# Fitting an antibody to a TfoX-like protein

How does a binder grip a surface crowded with negative charge? This site on a TfoX-like protein from Roseobacteraceae is mostly helical, with aspartates and glutamates set among nonpolar side chains. Burying those acids costs them their water, so a binder must offer something in return.

Target sequence: MALGDSDIAFALELFEPLGDLTTRRMFGGMAIYHQGVIFALLRSDATLLLKAEGDFRARLEADGWDRWTHTRKNGTETSMPYYIIPSEVLDDPESASDLARASLDSR

Starting antibody Fv: VH: QVQLVQSGAEVKKPGASVKVSCKASGYDFLLSYIHWVRQAPGQGLEWIGKILPFVRATHFNQKFEDRATLTVDRSTSTVYMELSSLRSEDTAVYYCAKQKKYIMDYWGQGTTVTVSS VL: DIQMTQSPSSLSASVGDRVTITCRTSGNINNKLAWYQQKPGKAPKLLIYNANTLEDAVPSRFSGSGSGTDYTLTISSLQPEDFATYYCQHYSGTSTTFGGGTKVEIK

Predicted starting complex, target first:
Amino acid sequence: MALGDSDIAFALELFEPLGDLTTRRMFGGMAIYHQGVIFALLRSDATLLLKAEGDFRARLEADGWDRWTHTRKNGTETSMPYYIIPSEVLDDPESASDLARASLDSR
Amino acid sequence: QVQLVQSGAEVKKPGASVKVSCKASGYDFLLSYIHWVRQAPGQGLEWIGKILPFVRATHFNQKFEDRATLTVDRSTSTVYMELSSLRSEDTAVYYCAKQKKYIMDYWGQGTTVTVSS
Amino acid sequence: DIQMTQSPSSLSASVGDRVTITCRTSGNINNKLAWYQQKPGKAPKLLIYNANTLEDAVPSRFSGSGSGTDYTLTISSLQPEDFATYYCQHYSGTSTTFGGGTKVEIK
Repeated sequence: MALGDSDIAFALELFEPLGDLTTRRMFGGMAIYHQGVIFALLRSDATLLLKAEGDFRARLEADGWDRWTHTRKNGTETSMPYYIIPSEVLDDPESASDLARASLDSR
Repeated sequence: QVQLVQSGAEVKKPGASVKVSCKASGYDFLLSYIHWVRQAPGQGLEWIGKILPFVRATHFNQKFEDRATLTVDRSTSTVYMELSSLRSEDTAVYYCAKQKKYIMDYWGQGTTVTVSS
Repeated sequence: DIQMTQSPSSLSASVGDRVTITCRTSGNINNKLAWYQQKPGKAPKLLIYNANTLEDAVPSRFSGSGSGTDYTLTISSLQPEDFATYYCQHYSGTSTTFGGGTKVEIK
């Protein structure tokens, strides 16, 4: 399913408090950048994910955030360093942007 | 049940600091902002700032940015507001409040801070 | 920052009167506005959010209306327990601001 304009608008509005946003289309989805650094991914099914590394990743996992897994053609799964953003964060652009800053700092 | 229980009244001299606690229970403490709002005698509500406990991210009213500090003890679900360089005009009731989405749906009982010589 | 002008600053009314209080903003806040009631010696109590949505257990005589930059709180039939100070609050953007308050006195 391809991304609609409303899905893209939602994601950009959510992170608007962060400022300086750019995007790149990727296989049906959209990567979201702040000042040239990727921090989020809008998947082709309109699921919004936050990139996390290091200590920040460990904290998301300890808090039970779902990590994105991708199934390759040979049937094996590859875990991606992206975590599904919970609905309470999707309702709050300020918390979403604060978490985006933590993602950026984890790079 | 959501509860926000604040520390007791404080009397301070000008130039001192005060630290008010707000212990939260009954909801997902880590992913909800705690706001701080004050009210001087006979005056309206004045927003001080907020903290997101999960990542300790803070946002302040510009007026307080140089004097207010918000911290959290995640193990006790407690937020602290510290205001330094106190003046008589800092005499107020200080409230903590929980955010749901965008609004302050539950408030603490308030902490009276009196600044006098 | 969005400035808020709340009027009147005070009013006197009789039991049974219809009371209106207005909140005007310096920029469009897209209905991101709440109304609070505060009685002497008590913490504020949320009445209405998103301009026109009643919080649970709030009497139906309270209603909110407006859009853009102009918002109104209405008490359709004033009761003795409604004497209080009422505040509007915007939450559009990264900070929040309260209106100056309206003191409602019962004759």

H: and L: mark heavy- and light-chain residues, numbered sequentially along each chain; unprefixed residues are the target's. Every structure and verdict here is computed, and none is measured. Each round mutates the current lead, initially the starting antibody, and is judged against it.

## Round 1: tryptophan in place of H:Leu31

Q: Is there room for a large ring in CDR-H1?

A: The variant ranks lower. The leucine only grazes Glu88, and with tryptophan the complex cannot be modelled reliably. Bulk may be the problem, but no contacts confirm it.

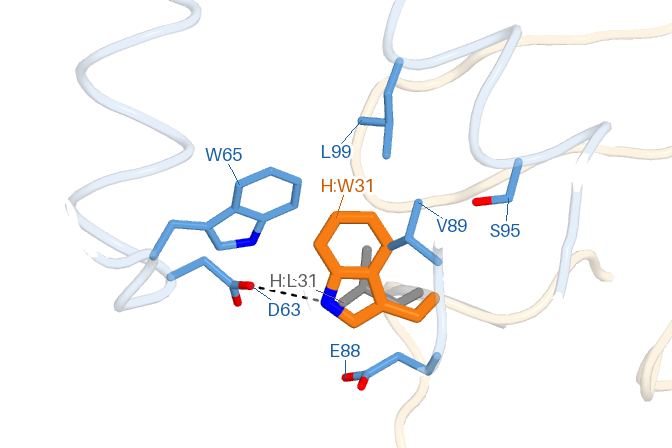
Tryptophan in place of H:Leu31 near Glu88 and Val89, with the old side chain gray, the new one orange and target residues blue. The close-ups each come from a single predicted structure, whose polar contacts are dashed; the text counts only contacts that most of the models share.

## Round 2: methionine in place of L:Thr94

Q: What does a longer, nonpolar side chain do in CDR-L3?

A: The predicted effect is strongly positive. Methionine keeps threonine's packing against Glu94 but loses its backbone hydrogen bond. Meanwhile H:Gln99 gains a hydrogen bond to Glu94, and H:Lys101 eases away from Asp91. The longer, flexible chain plausibly fits this surface better. This becomes the current lead.

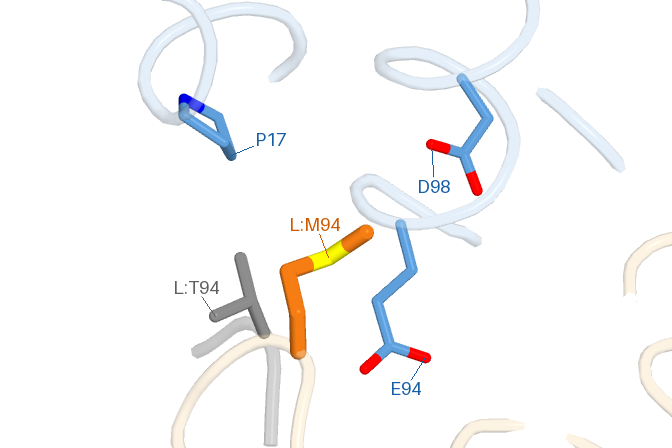
Methionine in place of L:Thr94, with Pro17, Glu94 and Asp98.

## Round 3: leucine in place of H:Phe54

Q: How does CDR-H2 fare without this aromatic ring?

A: The variant is expected to be a stronger binder. Phenylalanine lies against Arg59, Leu60, Asp63, Trp65 and Leu99. Leucine keeps Arg59, Asp63 and Leu99, while H:Leu31 loses Val89. Lost contacts do not explain a gain, though a smaller nonpolar group may sit more comfortably. Leucine is carried forward.

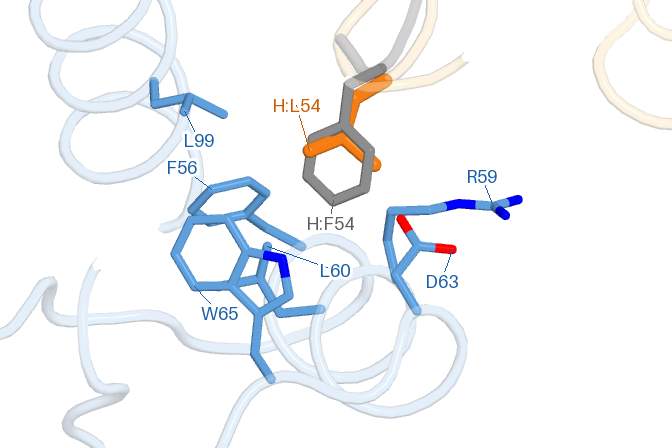
Leucine in place of H:Phe54, among Arg59, Leu60, Asp63, Trp65 and Leu99.

## Round 4: asparagine in place of H:Tyr33

Q: Can a short amide do tyrosine's job in CDR-H1?

A: The calculation disfavors it. Tyrosine rests against Glu94 and Ser95, hydrogen-bonding to their backbone and to Asp98. Asparagine bonds only to Ser95. New contacts elsewhere (H:Leu31 with Pro86, H:His59 with Glu94, H:Gln99 with Asp92) apparently fail to compensate.

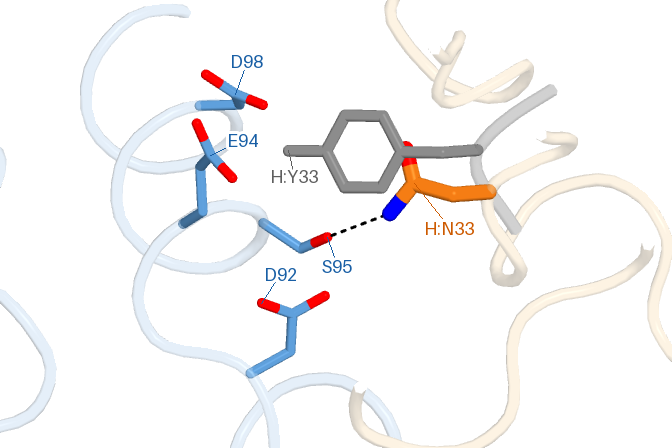
Asparagine in place of H:Tyr33, with Glu94, Ser95 and Asp98.

## Round 5: threonine in place of H:Tyr33

Q: What about a hydroxyl without the ring?

A: This ranks far lower. The antibody adopts a different pose, with threonine touching and hydrogen-bonding to Glu88. Tyrosine's links to Glu94, Ser95 and Asp98 are gone, suggesting that they help set the orientation.

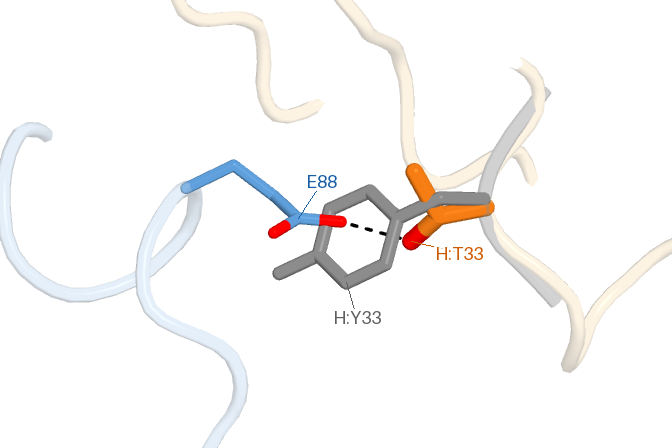
Threonine in place of H:Tyr33 near Glu88, with the old binder laid onto the new pose.

## Round 6: asparagine in place of H:Tyr33, isoleucine in place of L:Met94

Q: How does the amide behave alongside a branched CDR-L3 residue?

A: The pair is computed to be unfavorable. Asparagine again bonds only to Ser95, and isoleucine merely brushes Glu94, where methionine sits snugly. The outcome resembles asparagine alone, leaving isoleucine's share unclear.

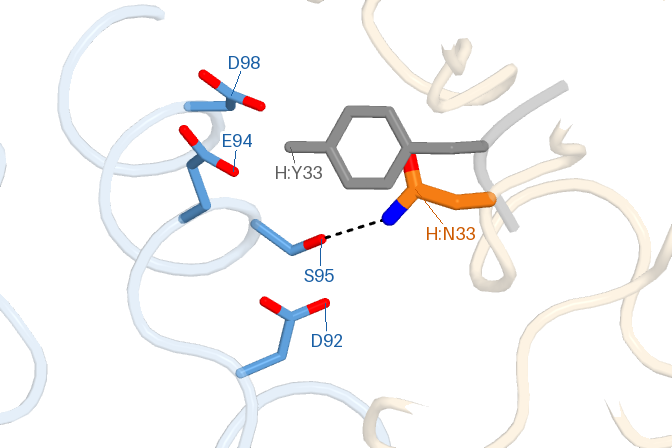
Asparagine in place of H:Tyr33, with Asp92, Glu94, Ser95 and Asp98.

## Round 7: isoleucine in place of H:Tyr33, threonine in place of L:Met94

Q: What if both positions are beta-branched?

A: A much weaker binder is expected, and no dependable pose emerges. Isoleucine cannot supply tyrosine's side-chain hydrogen bonds, and threonine undoes round 2. Both may contribute.

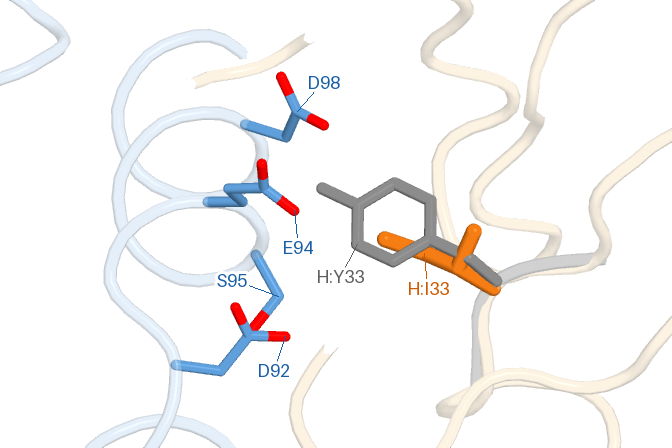
Isoleucine in place of H:Tyr33, laid onto the earlier pose near Glu94, Ser95 and Asp98.

## Round 8: isoleucine in place of H:Leu52

Q: Does moving a methyl branch in CDR-H2 matter?

A: The predicted effect is strongly negative. Both isomers lie against Ser95, so the contacts offer no explanation. Branching nearer the backbone might disturb the loop.

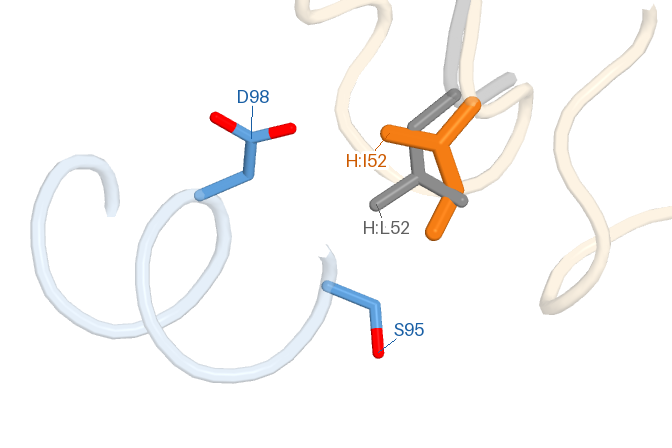
Isoleucine in place of H:Leu52, beside Ser95 and Asp98.

## Round 9: tyrosine in place of L:Met94

Q: How does a ring compare with methionine in CDR-L3?

A: The two rank about level. Tyrosine keeps the Glu94 packing, reaches Pro17 and restores the backbone hydrogen bond to Glu94. However, H:Arg56 approaches the like-charged Arg59, perhaps offsetting those gains. Methionine stays.

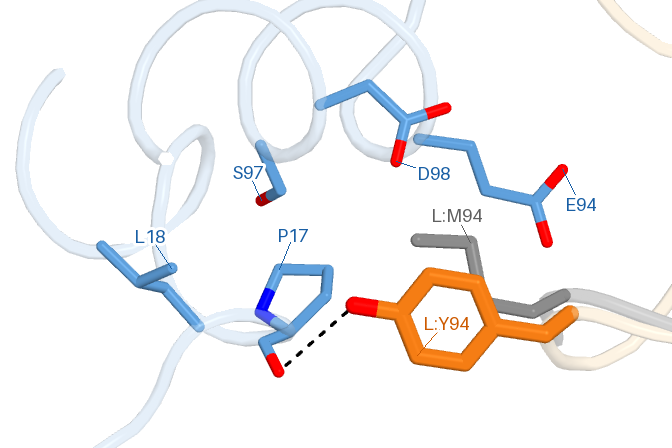
Tyrosine in place of L:Met94, with Pro17, Glu94 and Asp98.

## Round 10: asparagine in place of H:Tyr33, arginine in place of H:Gln99

Q: What happens when the amide comes with a positive charge in CDR-H3?

A: The calculation favors the pair. Glutamine only skims Asp92 and Glu94, whereas arginine lies along Glu94 and forms a salt bridge with it. Asparagine gives up tyrosine's backbone bonds but touches Glu94 and bonds to Asp98.

The surroundings shift too. H:His35 hydrogen-bonds to Glu94, and H:Leu31 gains packing with Val89 and a backbone bond to Ser95. H:Leu54 loses Leu99, while H:Ala57 and H:His59 loosen from Asp98.

Since asparagine alone ranks lower, arginine appears to make the difference, possibly using the space tyrosine vacates. Arginine is never tested alone. Both mutations enter the current lead.

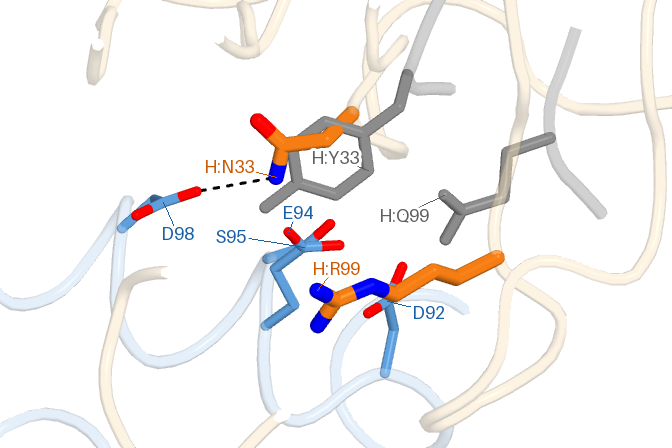
Asparagine in place of H:Tyr33 and arginine in place of H:Gln99, with Glu94, Ser95 and Asp98.

## Round 11: leucine in place of H:Ala57

Q: What comes of lengthening this CDR-H2 side chain?

A: The predicted effect is neutral. Alanine has no lasting target contact, while leucine reaches Asp98 and Arg101. Covering charged groups with hydrocarbon may earn little. Alanine stays.

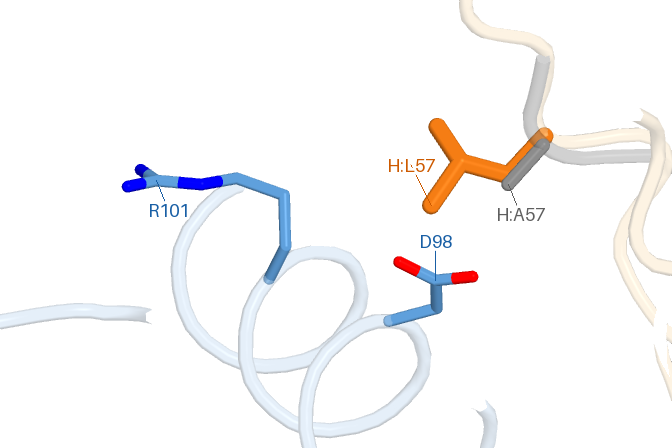
Leucine in place of H:Ala57, beside Asp98 and Arg101.

## Round 12: leucine in place of H:Arg56, arginine in place of H:Lys101

Q: How much do these CDR-H2 and CDR-H3 charges matter?

A: The ranking hardly moves. H:Arg56 has no persistent contact, and leucine only brushes Arg59. The new arginine, like the lysine, skims Asp91 and Asp92. Both positions seem peripheral, and neither mutation is kept.

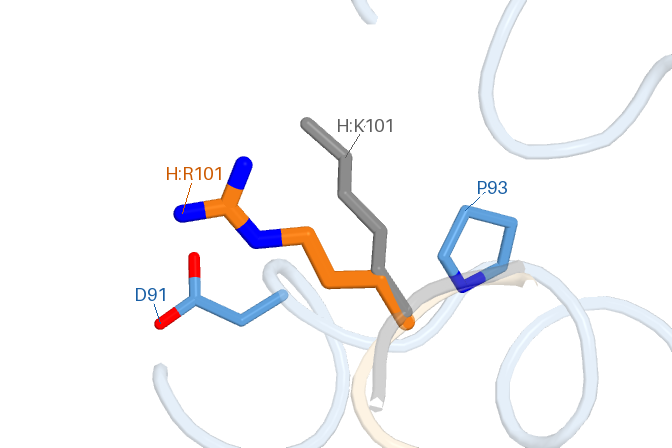
Arginine in place of H:Lys101, near Asp91 and Pro93.

## Round 13: asparagine in place of H:Asp28, isoleucine in place of H:Thr58

Q: What follows from neutralizing a CDR-H1 acid and removing a CDR-H2 hydroxyl?

A: Predicted binding is essentially unchanged. Asparagine removes a like-charge pairing with Glu88, which water may already screen. Neither residue at H:58 engages the target steadily. The current lead stands.

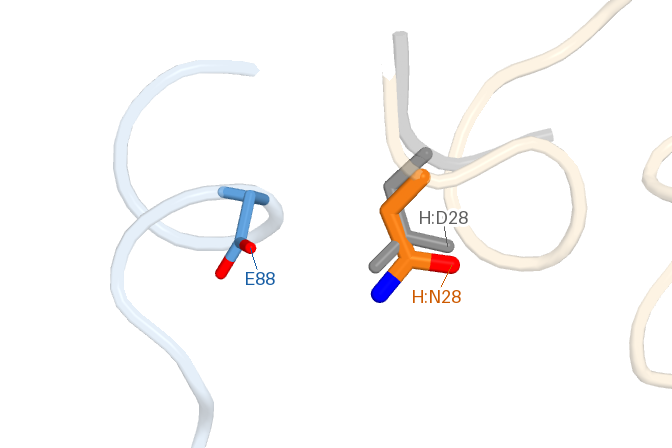
Asparagine in place of H:Asp28, near Glu88.

## Round 14: proline in place of H:Lys101

Q: How does CDR-H3 respond to a constrained backbone?

A: Proline is computed to be unfavorable. Lysine lightly touches Asp91, Asp92 and Pro93; proline just grazes Asp91. Such faint contacts explain little, so altered loop shape or the lost charge may be responsible.

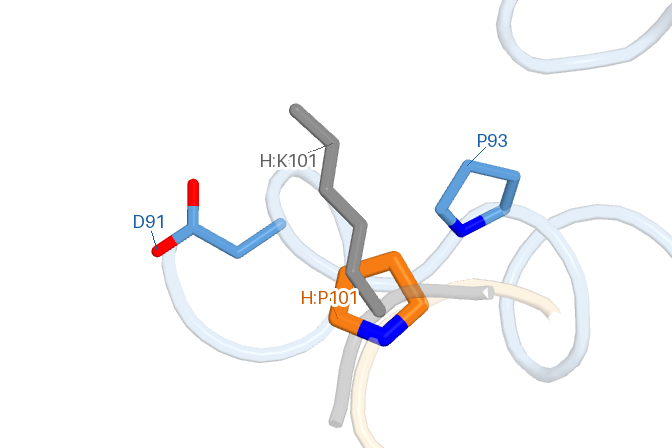
Proline in place of H:Lys101, near Asp91 and Pro93.

## Round 15: aspartate in place of H:Leu54, lysine in place of H:His59

Q: Can CDR-H2 use new charges near Arg59 and Asp98?

A: The pair ranks far lower, with no trustworthy pose. Leucine lies against Arg59 and Asp63, so aspartate could forfeit packing and repel Asp63. Histidine only brushes Asp98, and lysine's contribution cannot be separated.

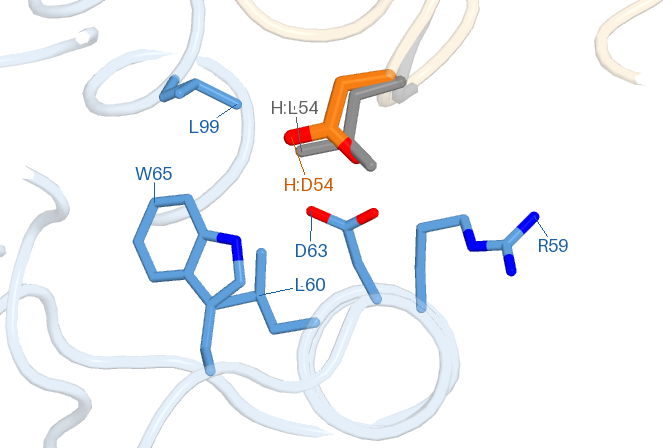
Aspartate in place of H:Leu54, laid onto the earlier pose near Arg59, Asp63 and Leu99.

## Round 16: aspartate in place of L:Met94

Q: How does an acid fare at this CDR-L3 position?

A: It is expected to bind more weakly. Methionine now lies against Pro17, Ser97 and Asp98. Aspartate trades that for a salt bridge with Arg101, apparently too little return for lost packing and a negative charge near Asp98.

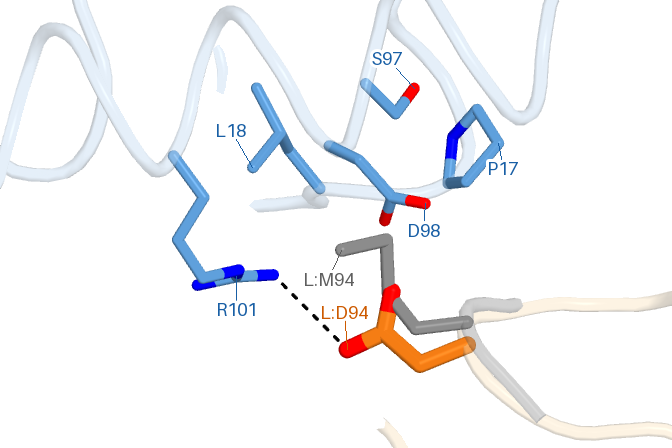
Aspartate in place of L:Met94, with Pro17, Ser97, Asp98 and Arg101.

## Round 17: arginine in place of H:Lys101

Q: What does this CDR-H3 mutation do by itself?

A: It is computed to make no real difference. Arginine turns lysine's glancing contact with Asp91 into a salt bridge, but an exposed ion pair may barely repay the water it displaces. Lysine stays.

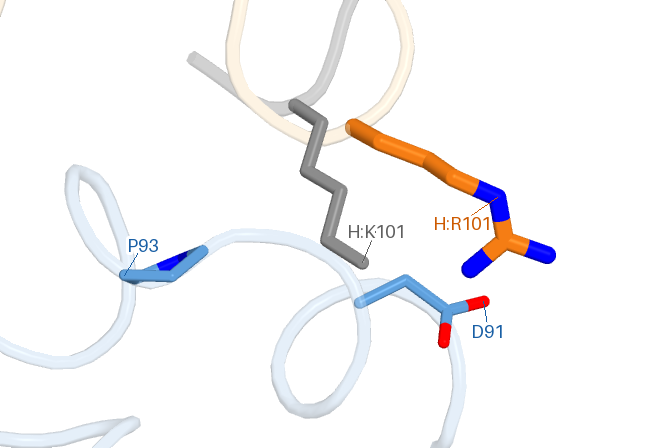
Arginine in place of H:Lys101, with Asp91 and Pro93.

## What this target wants from a binder

The best design comes from round 10 and carries H:Asn33, H:Leu54, H:Arg99 and L:Met94. It ranks far above the start, with a moderately confident predicted interface.

Final sequence: VH: QVQLVQSGAEVKKPGASVKVSCKASGYDFLLSNIHWVRQAPGQGLEWIGKILPLVRATHFNQKFEDRATLTVDRSTSTVYMELSSLRSEDTAVYYCAKRKKYIMDYWGQGTTVTVSS VL: DIQMTQSPSSLSASVGDRVTITCRTSGNINNKLAWYQQKPGKAPKLLIYNANTLEDAVPSRFSGSGSGTDYTLTISSLQPEDFATYYCQHYSGMSTTFGGGTKVEIK

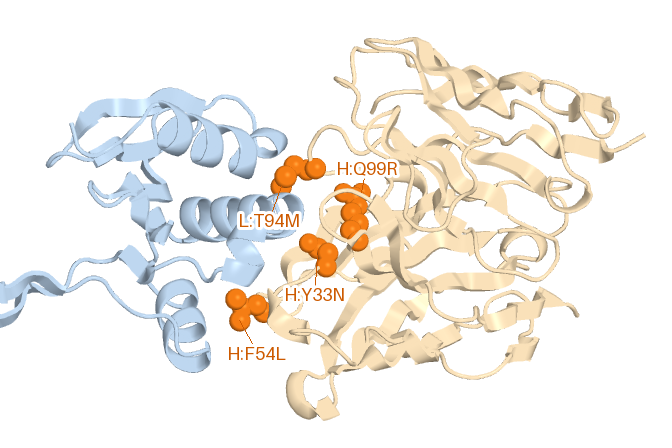
The final complex, with the target pale blue, the binder pale orange and side chains differing from the start as orange spheres.

The predictions favor positive charges and hydrogen-bond donors gathered around Glu94 and Asp98. H:Arg99 forms a salt bridge with Glu94, H:Lys50 pairs with both acids, H:His35 bonds to Glu94 and H:Asn33 to Asp98. Asparagine is favored only alongside H:Arg99; with glutamine there, tyrosine ranks above every replacement tried.

Around that center, they favor well-fitted nonpolar side chains: leucine at H:54 against Arg59 and Asp63, leucine at H:52 by Leu99, and leucine at H:31 by Val89. H:Val55 covers Phe56 and Leu99, and H:Tyr102 covers Pro93, though neither is varied. L:94 suits a sizeable uncharged residue such as methionine, with tyrosine comparable when tried.

The calculations argue against tryptophan at H:31, threonine at H:33, isoleucine at H:52, proline at H:101, threonine or aspartate at L:94, and aspartate at H:54 combined with lysine at H:59. Extra contacts at the rim, even a salt bridge, bring no clear predicted gain.